Substitutions in a minibinder against an IS150 InsJ-like helix-turn-helix domain

A helix-borne tyrosine, approached by both helices of the binder, was the most distinctive residue of the target site. The target was the insertion element IS150 protein InsJ-like helix-turn-helix domain-containing protein from Campylobacterales, possibly represented by a single domain, and the design was a 73-residue minibinder. All structures and binding effects described here were computed, and would have to be checked by experiment.

Target sequence: MGKIKRLEIDETTSVVIREIIKEDHRYRVRKRANAILYKSQEYSVKEIANLLEVRADTVYEWICKYELEGVESFYDKQGRGRKSILKDSDADRIREQVINSPSVPVANAKVREKLKIFVHDNTLKNYLKKTQIELHKSKESTT

Starting binder sequence: HSHMSRAELERRLRELQREMIELEREYRELPREAARMPSSPETEEAFWERLRGILRRKDELFREYRAVLRALQ

The two are predicted to dock like this:
């Protein structure tokens, strides 16, 4: 006896995926995110393929990539660069949101929530270093 | 691995690389193989079983690959 296998997604990840569907300017990115959200809602691969007007093997491919890479699978991996997401002109906005954060993961959650900028923790960490934005991370030492 | 010679470690490293390449091929082909099957809960369960197996094996290969690299340093 078989049942439609649904993709398990925790609440935090579900919120991120819904924001990508709503906010990302790139149709292909939104489409891939939609496929994953539908799969988490127990749609069959055939149903998803029909809804998104793609082949079934394309949906299976998106699922495979998502299981391996998570949300990053929605984006094309051209050049490994991240320069188009976090701009130097964003520095003041990002500083304002993260100045009281104790760690990069907490800062990134605020950046995601308040600024709708979706990057990995390491991407934000490197950006903060480049722009000389310091977190409120040391209660024990100023050095 | 501490009992293996450098030559044996290098041979094992090459074997691991070949296995990782073959596993990557299986991973890349899985979507087309799954799509050729009739749509059903059973077909989707077979896909999930195969994907979980591939990902589990990938983790195993990666762990051994790193261990061999550390032994070579």
């Amino acid at each position: 006896m078989g049942k439609i296998k649904r993709l398990e997604i925790d609440e935090t990840t579900s919120v991120v995926i819904r924001e990508i569907i709503k906010e990302d300017h790139r149709y292909r990115v939104r489409k891939r995110a939609n496929a994953i959200l539908y799969k988490s809602q127990e749609y069959s691969v055939k149903e998803i393929a029909n809804l998104l007007e793609v082949r079934a093997d394309t949906v299976y491919e998106w699922i495979c990539k998502y299981e391996l890479e998570g949300v990053e699978s929605f984006y094309d991996k051209q050049g490994r660069g991240r320069k188009s997401i976090l701009k130097d002109s964003d520095a003041d906005r990002i500083r304002e949101q993260v100045i009281n954060s104790p760690s990069v993961p907490v800062a990134n959650a605020k950046v995601r929530e308040k600024l709708k900028i979706f990057v990995h923790d390491n991407t934000l960490k490197n950006y903060l270093k480049k722009t000389q934005i310091e977190l409120h991370k040391s209660k024990e030492s100023t050095t | 691995h501490s009992h293996m010679s450098r030559a044996e470690l290098e041979r094992r490293l090459r074997e691991l690389q070949r296995e990782m390449i073959e596993l990557e091929r299986e991973y890349r082909e899985l979507p087309r193989e799954a799509a050729r099957m009739p749509s059903s809960p059973e077909t989707e369960e077979a896909f999930w079983e195969r994907l979980r197996g591939i990902l589990r094996r990938k983790d195993e290969l990666f762990r051994e690959y790193r261990a061999v690299l550390r032994a070579l340093q």

In the starting model, the tyrosine, target Y60, lay on a helical face with I63, C64, E67 and L68. Binder helix 1 crossed this face, while helix 2 also reached target K39, V45 and the N-terminal loop. Each mutant was made from the running best, initially the starting design, and compared with it.

(1) W48->Q, in binder helix 2, was predicted to bind far worse, and no reliable bound arrangement emerged. The tryptophan had rested against target K5, L7, K39, I63 and E67, bridging the N-terminal loop and the helices. Glutamine is smaller and more polar, and probably could not cover the aliphatic surface of these side chains as the indole had.

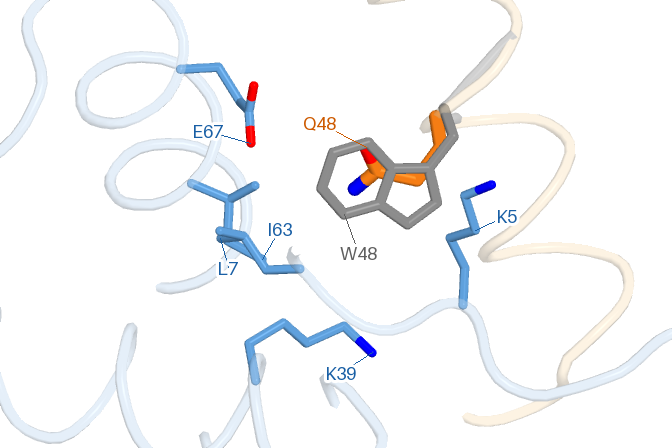
W48->Q beside target K5, L7, K39, I63 and E67, with the old side chain in gray, the new one in orange and target residues in blue. Dashes in these pictures mark polar contacts in a single prediction; the text counts only contacts that most of the models share.

(2) With E44->R, also in helix 2, computed binding went down sharply and the binder could not be placed with confidence. The glutamate had formed a salt bridge with target K39, accepted a hydrogen bond from the backbone of target V45 and packed against that valine. Arginine presumably failed because it brought positive charge toward the lysine and could not accept the hydrogen bond.

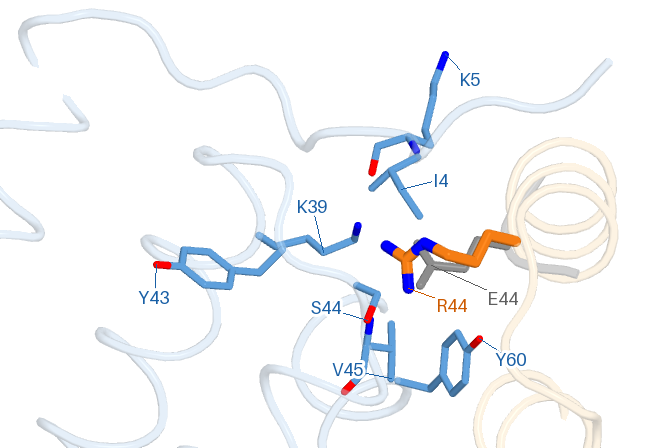
E44->R with target K39, S44, V45 and Y60.

(3) E44->D caused the modelled interface to deteriorate severely, leaving the binder's position uncertain. Aspartate retains the negative charge but is one methylene shorter. The result suggested that charge alone was insufficient, and that the carboxylate needed the length of glutamate to reach both target K39 and the V45 backbone.

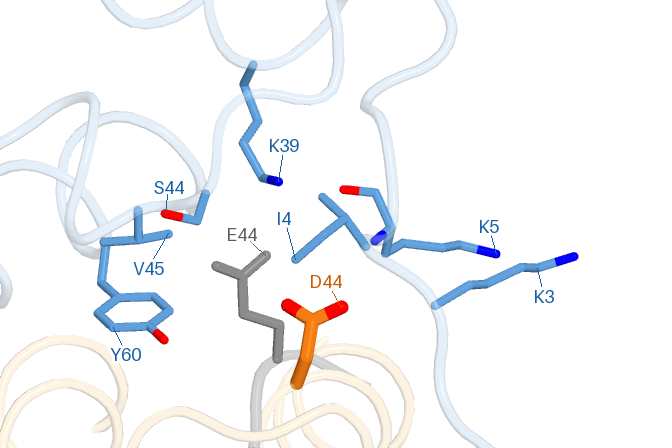
E44->D with target I4, K39, S44 and V45.

(4) For L51->Y, in helix 2, predicted binding was much worse, with no dependable model of the complex. The leucine had lain against target C64 and E67. A rigid phenol ring may have been too large for the space between the helices, or its hydroxyl may have lacked a partner there.

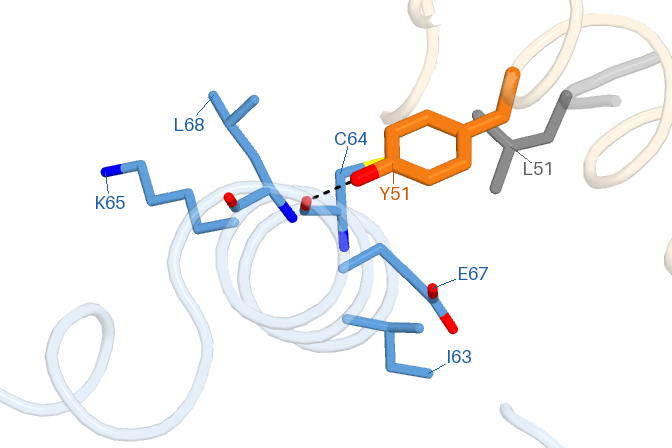
L51->Y with target I63, C64, E67 and L68.

(5) E44->K sent computed binding steeply down, and the model did not settle on a binding mode. Like arginine, lysine put a cation where a carboxylate had paired with target K39 and the V45 backbone. Repulsion probably contributed, although the aspartate mutant indicated that disturbing the glutamate's geometry could be enough.

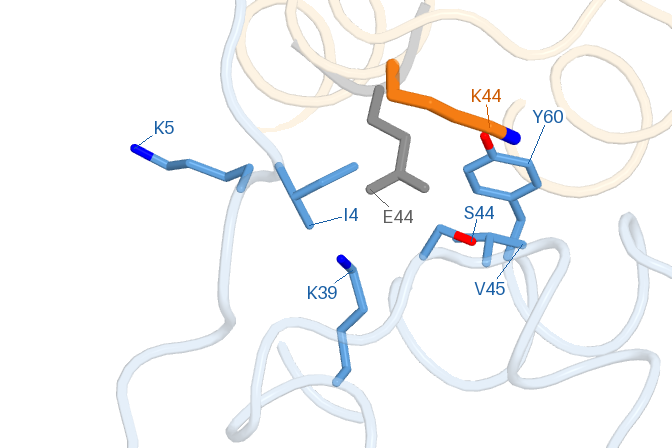
E44->K with target K5, K39, S44 and V45.

(6) A34->G, in helix 1, was predicted to bind much worse and gave no credible placement on the target. The alanine methyl had sat against target Y60. Glycine removed that small nonpolar surface and also favors a helix less than alanine does, so lost packing, a looser backbone or both may have been responsible.

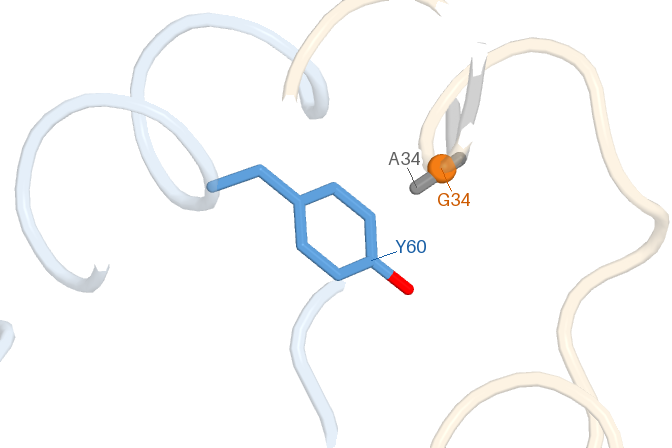
A34->G beside target Y60.

(7) After K58->E, in helix 2, the modelled interface deteriorated greatly and the docking became unreliable. The lysine had only grazed target L68, too little contact to explain so large an effect. The charge reversal may have been unfavorable near the acidic target E67, or within the binder itself, but neither was demonstrated.

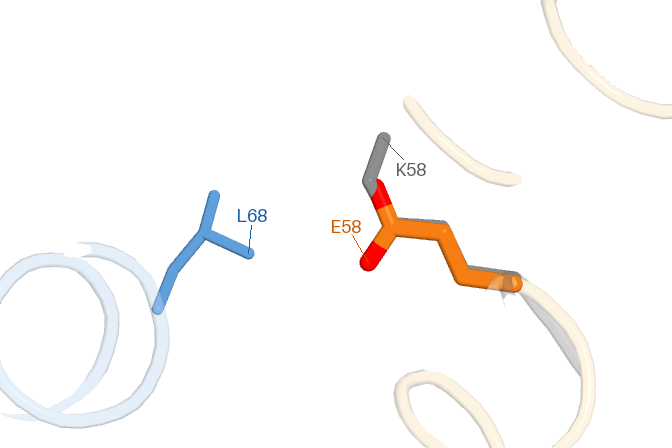
K58->E beside target L68.

(8) Computed binding fell heavily with P31->L, in helix 1, and no well-defined complex was obtained. The compact proline ring had fitted against target Y60, E61 and C64. Leucine projects farther and lacks the backbone constraint of proline, so it may have crowded the target helix or changed the local shape of the binder.

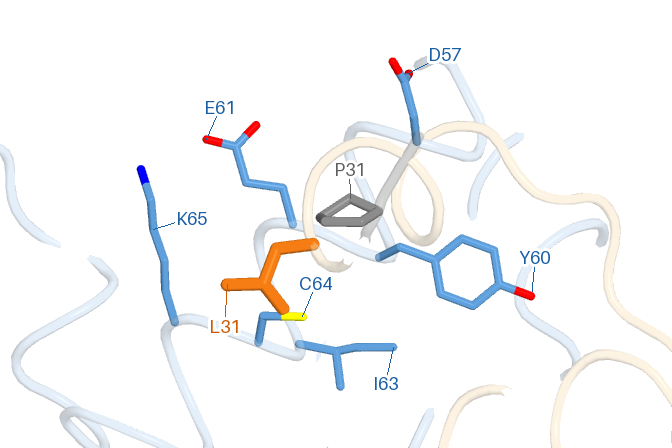
P31->L with target Y60, E61, C64 and K65.

(9) R32->N, at the next position in helix 1, was predicted to bind far worse, without a trustworthy bound structure. The arginine had made only glancing contact with target D57, which did not account for the size of the loss. Longer-range attraction to that aspartate, or the weaker helix preference of asparagine, might have mattered. The starting design remained the running best.

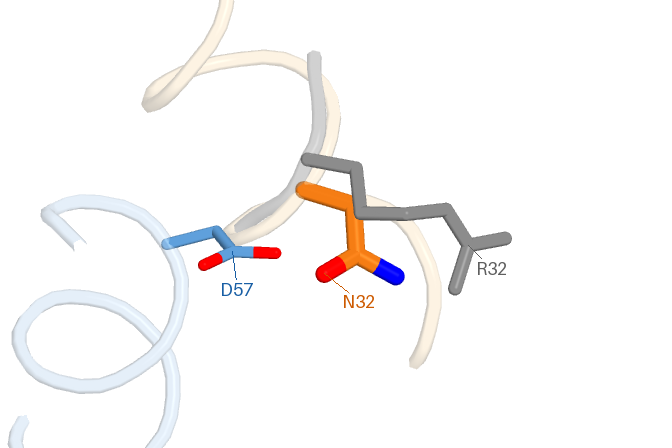
R32->N beside target D57.

(10) L55->F, in helix 2, left computed binding essentially unchanged. The leucine had packed against target E67, and the phenylalanine kept this contact while extending to target L68. The position evidently had room for an aromatic ring, but the added contact brought no clear benefit and the substitution was not carried forward.

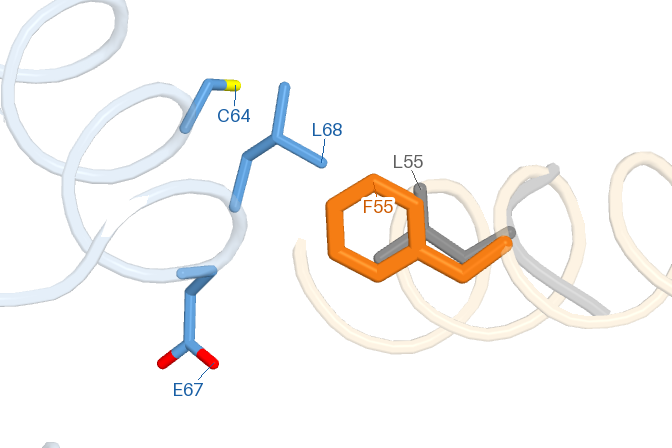
L55->F with target C64, E67 and L68.

(11) With E24->G, in helix 1, the modelled interface improved. Neither the glutamate nor the glycine made a lasting contact with the target, so direct interactions did not explain the gain. Removal of a negative charge or a small adjustment of the helix could have acted indirectly. This mutant became the running best.

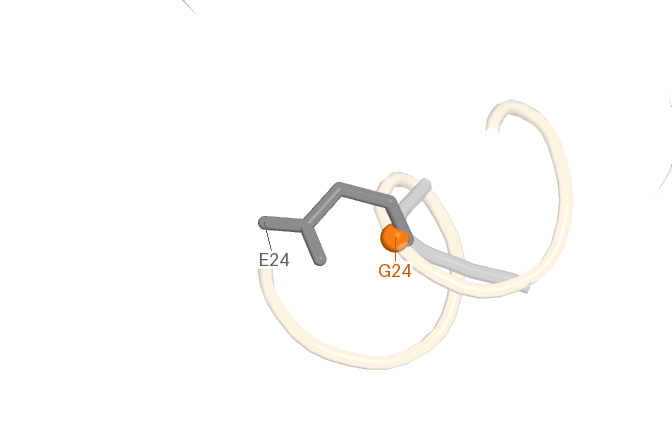
E24->G, with no target residue near enough to be drawn.

(12) Y27->F, in helix 1 of the G24 design, was predicted to bind better. The tyrosine had packed against target C64 and L68 and formed a hydrogen bond to the C64 backbone. Phenylalanine gave up that bond but kept the packing, and binder L30 now met target C64 as well. A hydroxyl pays a price for leaving water, and its hydrogen bond may not have repaid this on a largely nonpolar patch. The design carrying both G24 and F27 became the running best.

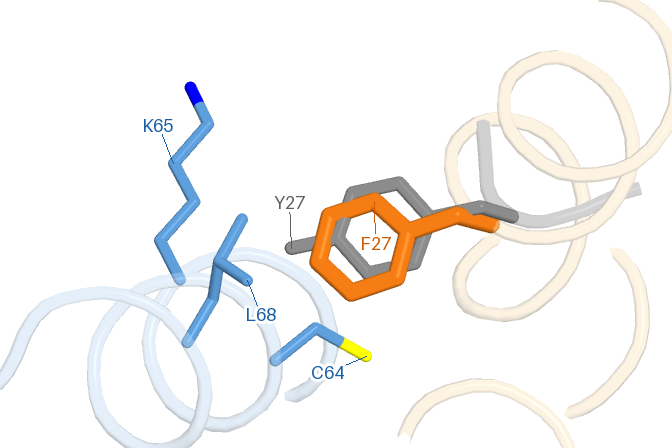
Y27->F with target C64, K65 and L68.

(13) Computed binding held about level with R14->A, in helix 1. Neither side chain engaged the target consistently, as expected of a position outside the interface. The contact between binder L30 and target C64 disappeared without evident cost, suggesting that it was not the main source of the preceding gain. R14 was retained.

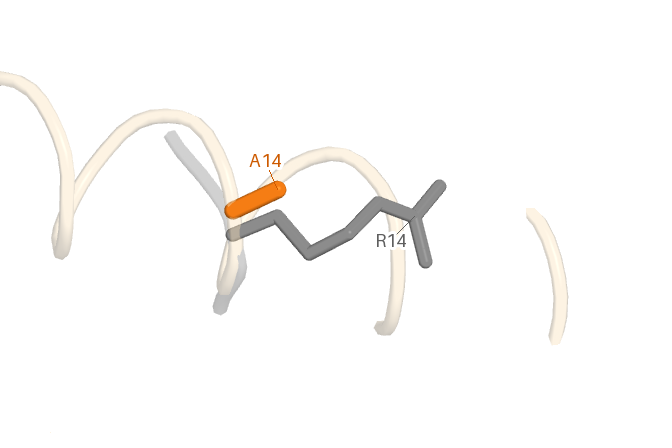
R14->A, with no target residue within drawing distance.

(14) K58->H, in helix 2, made the modelled interface deteriorate substantially. In the running best the lysine packed against target L68, whereas histidine had no stable contact with the target. The binder also shifted, separating its L30 from target C64 and its P41 from target G2. The shorter, mostly neutral imidazole apparently could not stand in for a long, flexible, charged side chain.

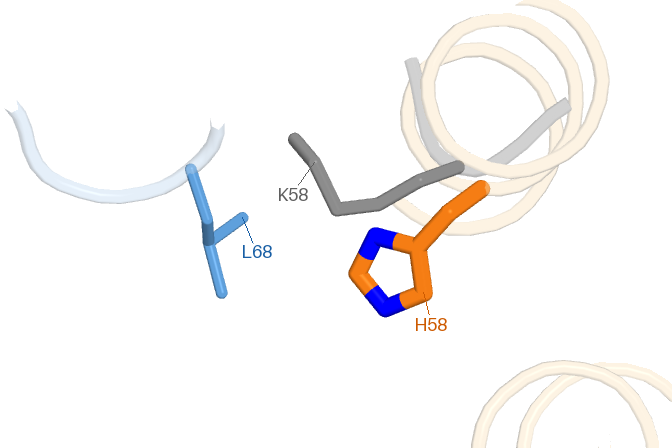
K58->H beside target L68.

(15) With K58->I, computed binding went down, though less severely than with histidine. Isoleucine likewise lost the contact with target L68, so hydrophobicity alone did not suffice. Glutamate, histidine and isoleucine all lack the reach and full positive charge of lysine, and these mutants did not separate the two properties. K58 was kept.

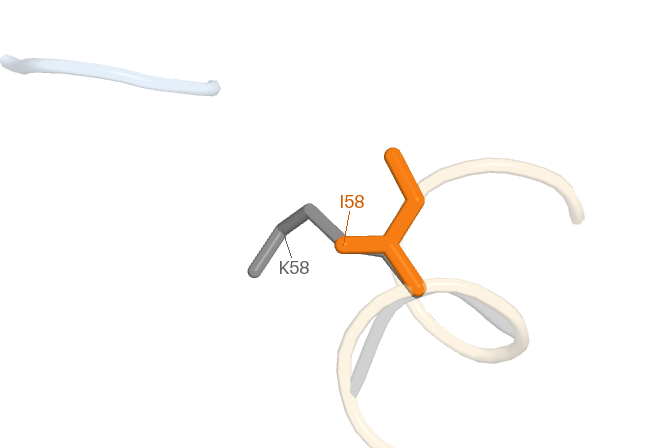
K58->I, with no target residue close enough to appear.

(16) E44->A, in helix 2, was predicted to bind far worse, and a convincing complex no longer formed in the model. In the running best the glutamate packed against target I4 and V45, paired with target K39 and hydrogen-bonded to the V45 backbone. Alanine could supply neither polar interaction. Since it added no bulk or opposing charge, the loss of the glutamate's own contacts was the likeliest cause.

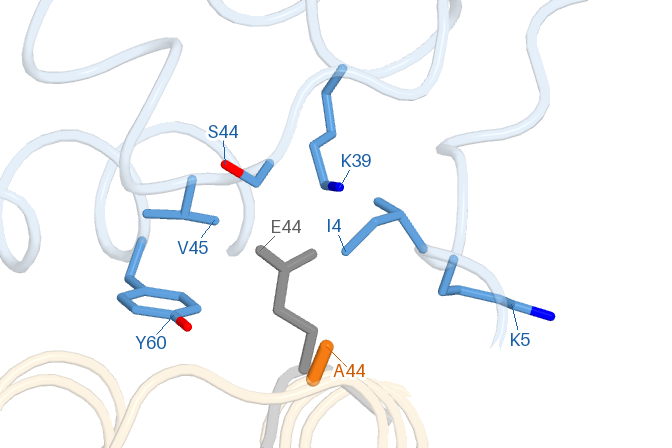
E44->A with target I4, K39, S44 and V45.

The best design overall was mutant 12, carrying E24->G and Y27->F. It was predicted to bind far better than the starting design, and its interface was modelled with confidence.

Final binder sequence: HSHMSRAELERRLRELQREMIELGREFRELPREAARMPSSPETEEAFWERLRGILRRKDELFREYRAVLRALQ

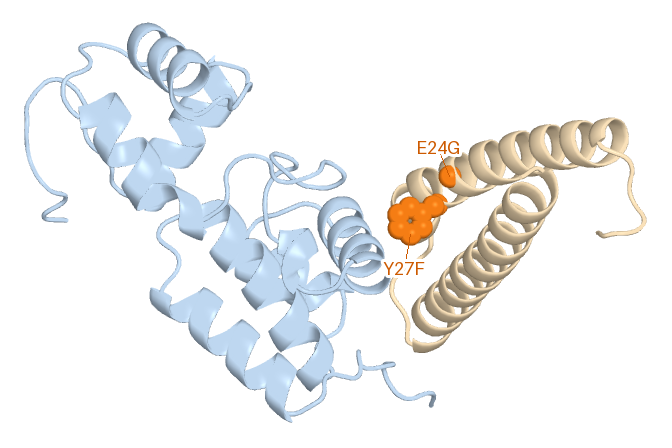
The final complex, with the target in pale blue, the binder in pale orange and the positions of E24->G and Y27->F as orange spheres.

Taken together, the predictions favored a binder that combined close nonpolar packing with a precisely placed acid. Target K39 and the V45 backbone called for glutamate at binder position 44, where shorter, neutral and positive replacements all fared badly. The surface formed by target K5, L7, I63 and E67 suited the large aromatic W48. Around target Y60 and C64, compact P31 and A34 and aliphatic L51 were preferred, with binder A35 and F47 completing the packing, although those two were not varied. Target C64 and L68 favored an aromatic ring without a hydroxyl at binder position 27, while position 55 accepted leucine or phenylalanine.

At the margins, the predictions favored the long, basic binder residues K58 and R32 and, away from the target, glycine over glutamate at position 24, for reasons the contacts did not fully reveal. They argued against added bulk at binder positions 31 and 51, glycine at 34, a smaller polar side chain at 48, and replacing either basic residue merely because its contact looked slight.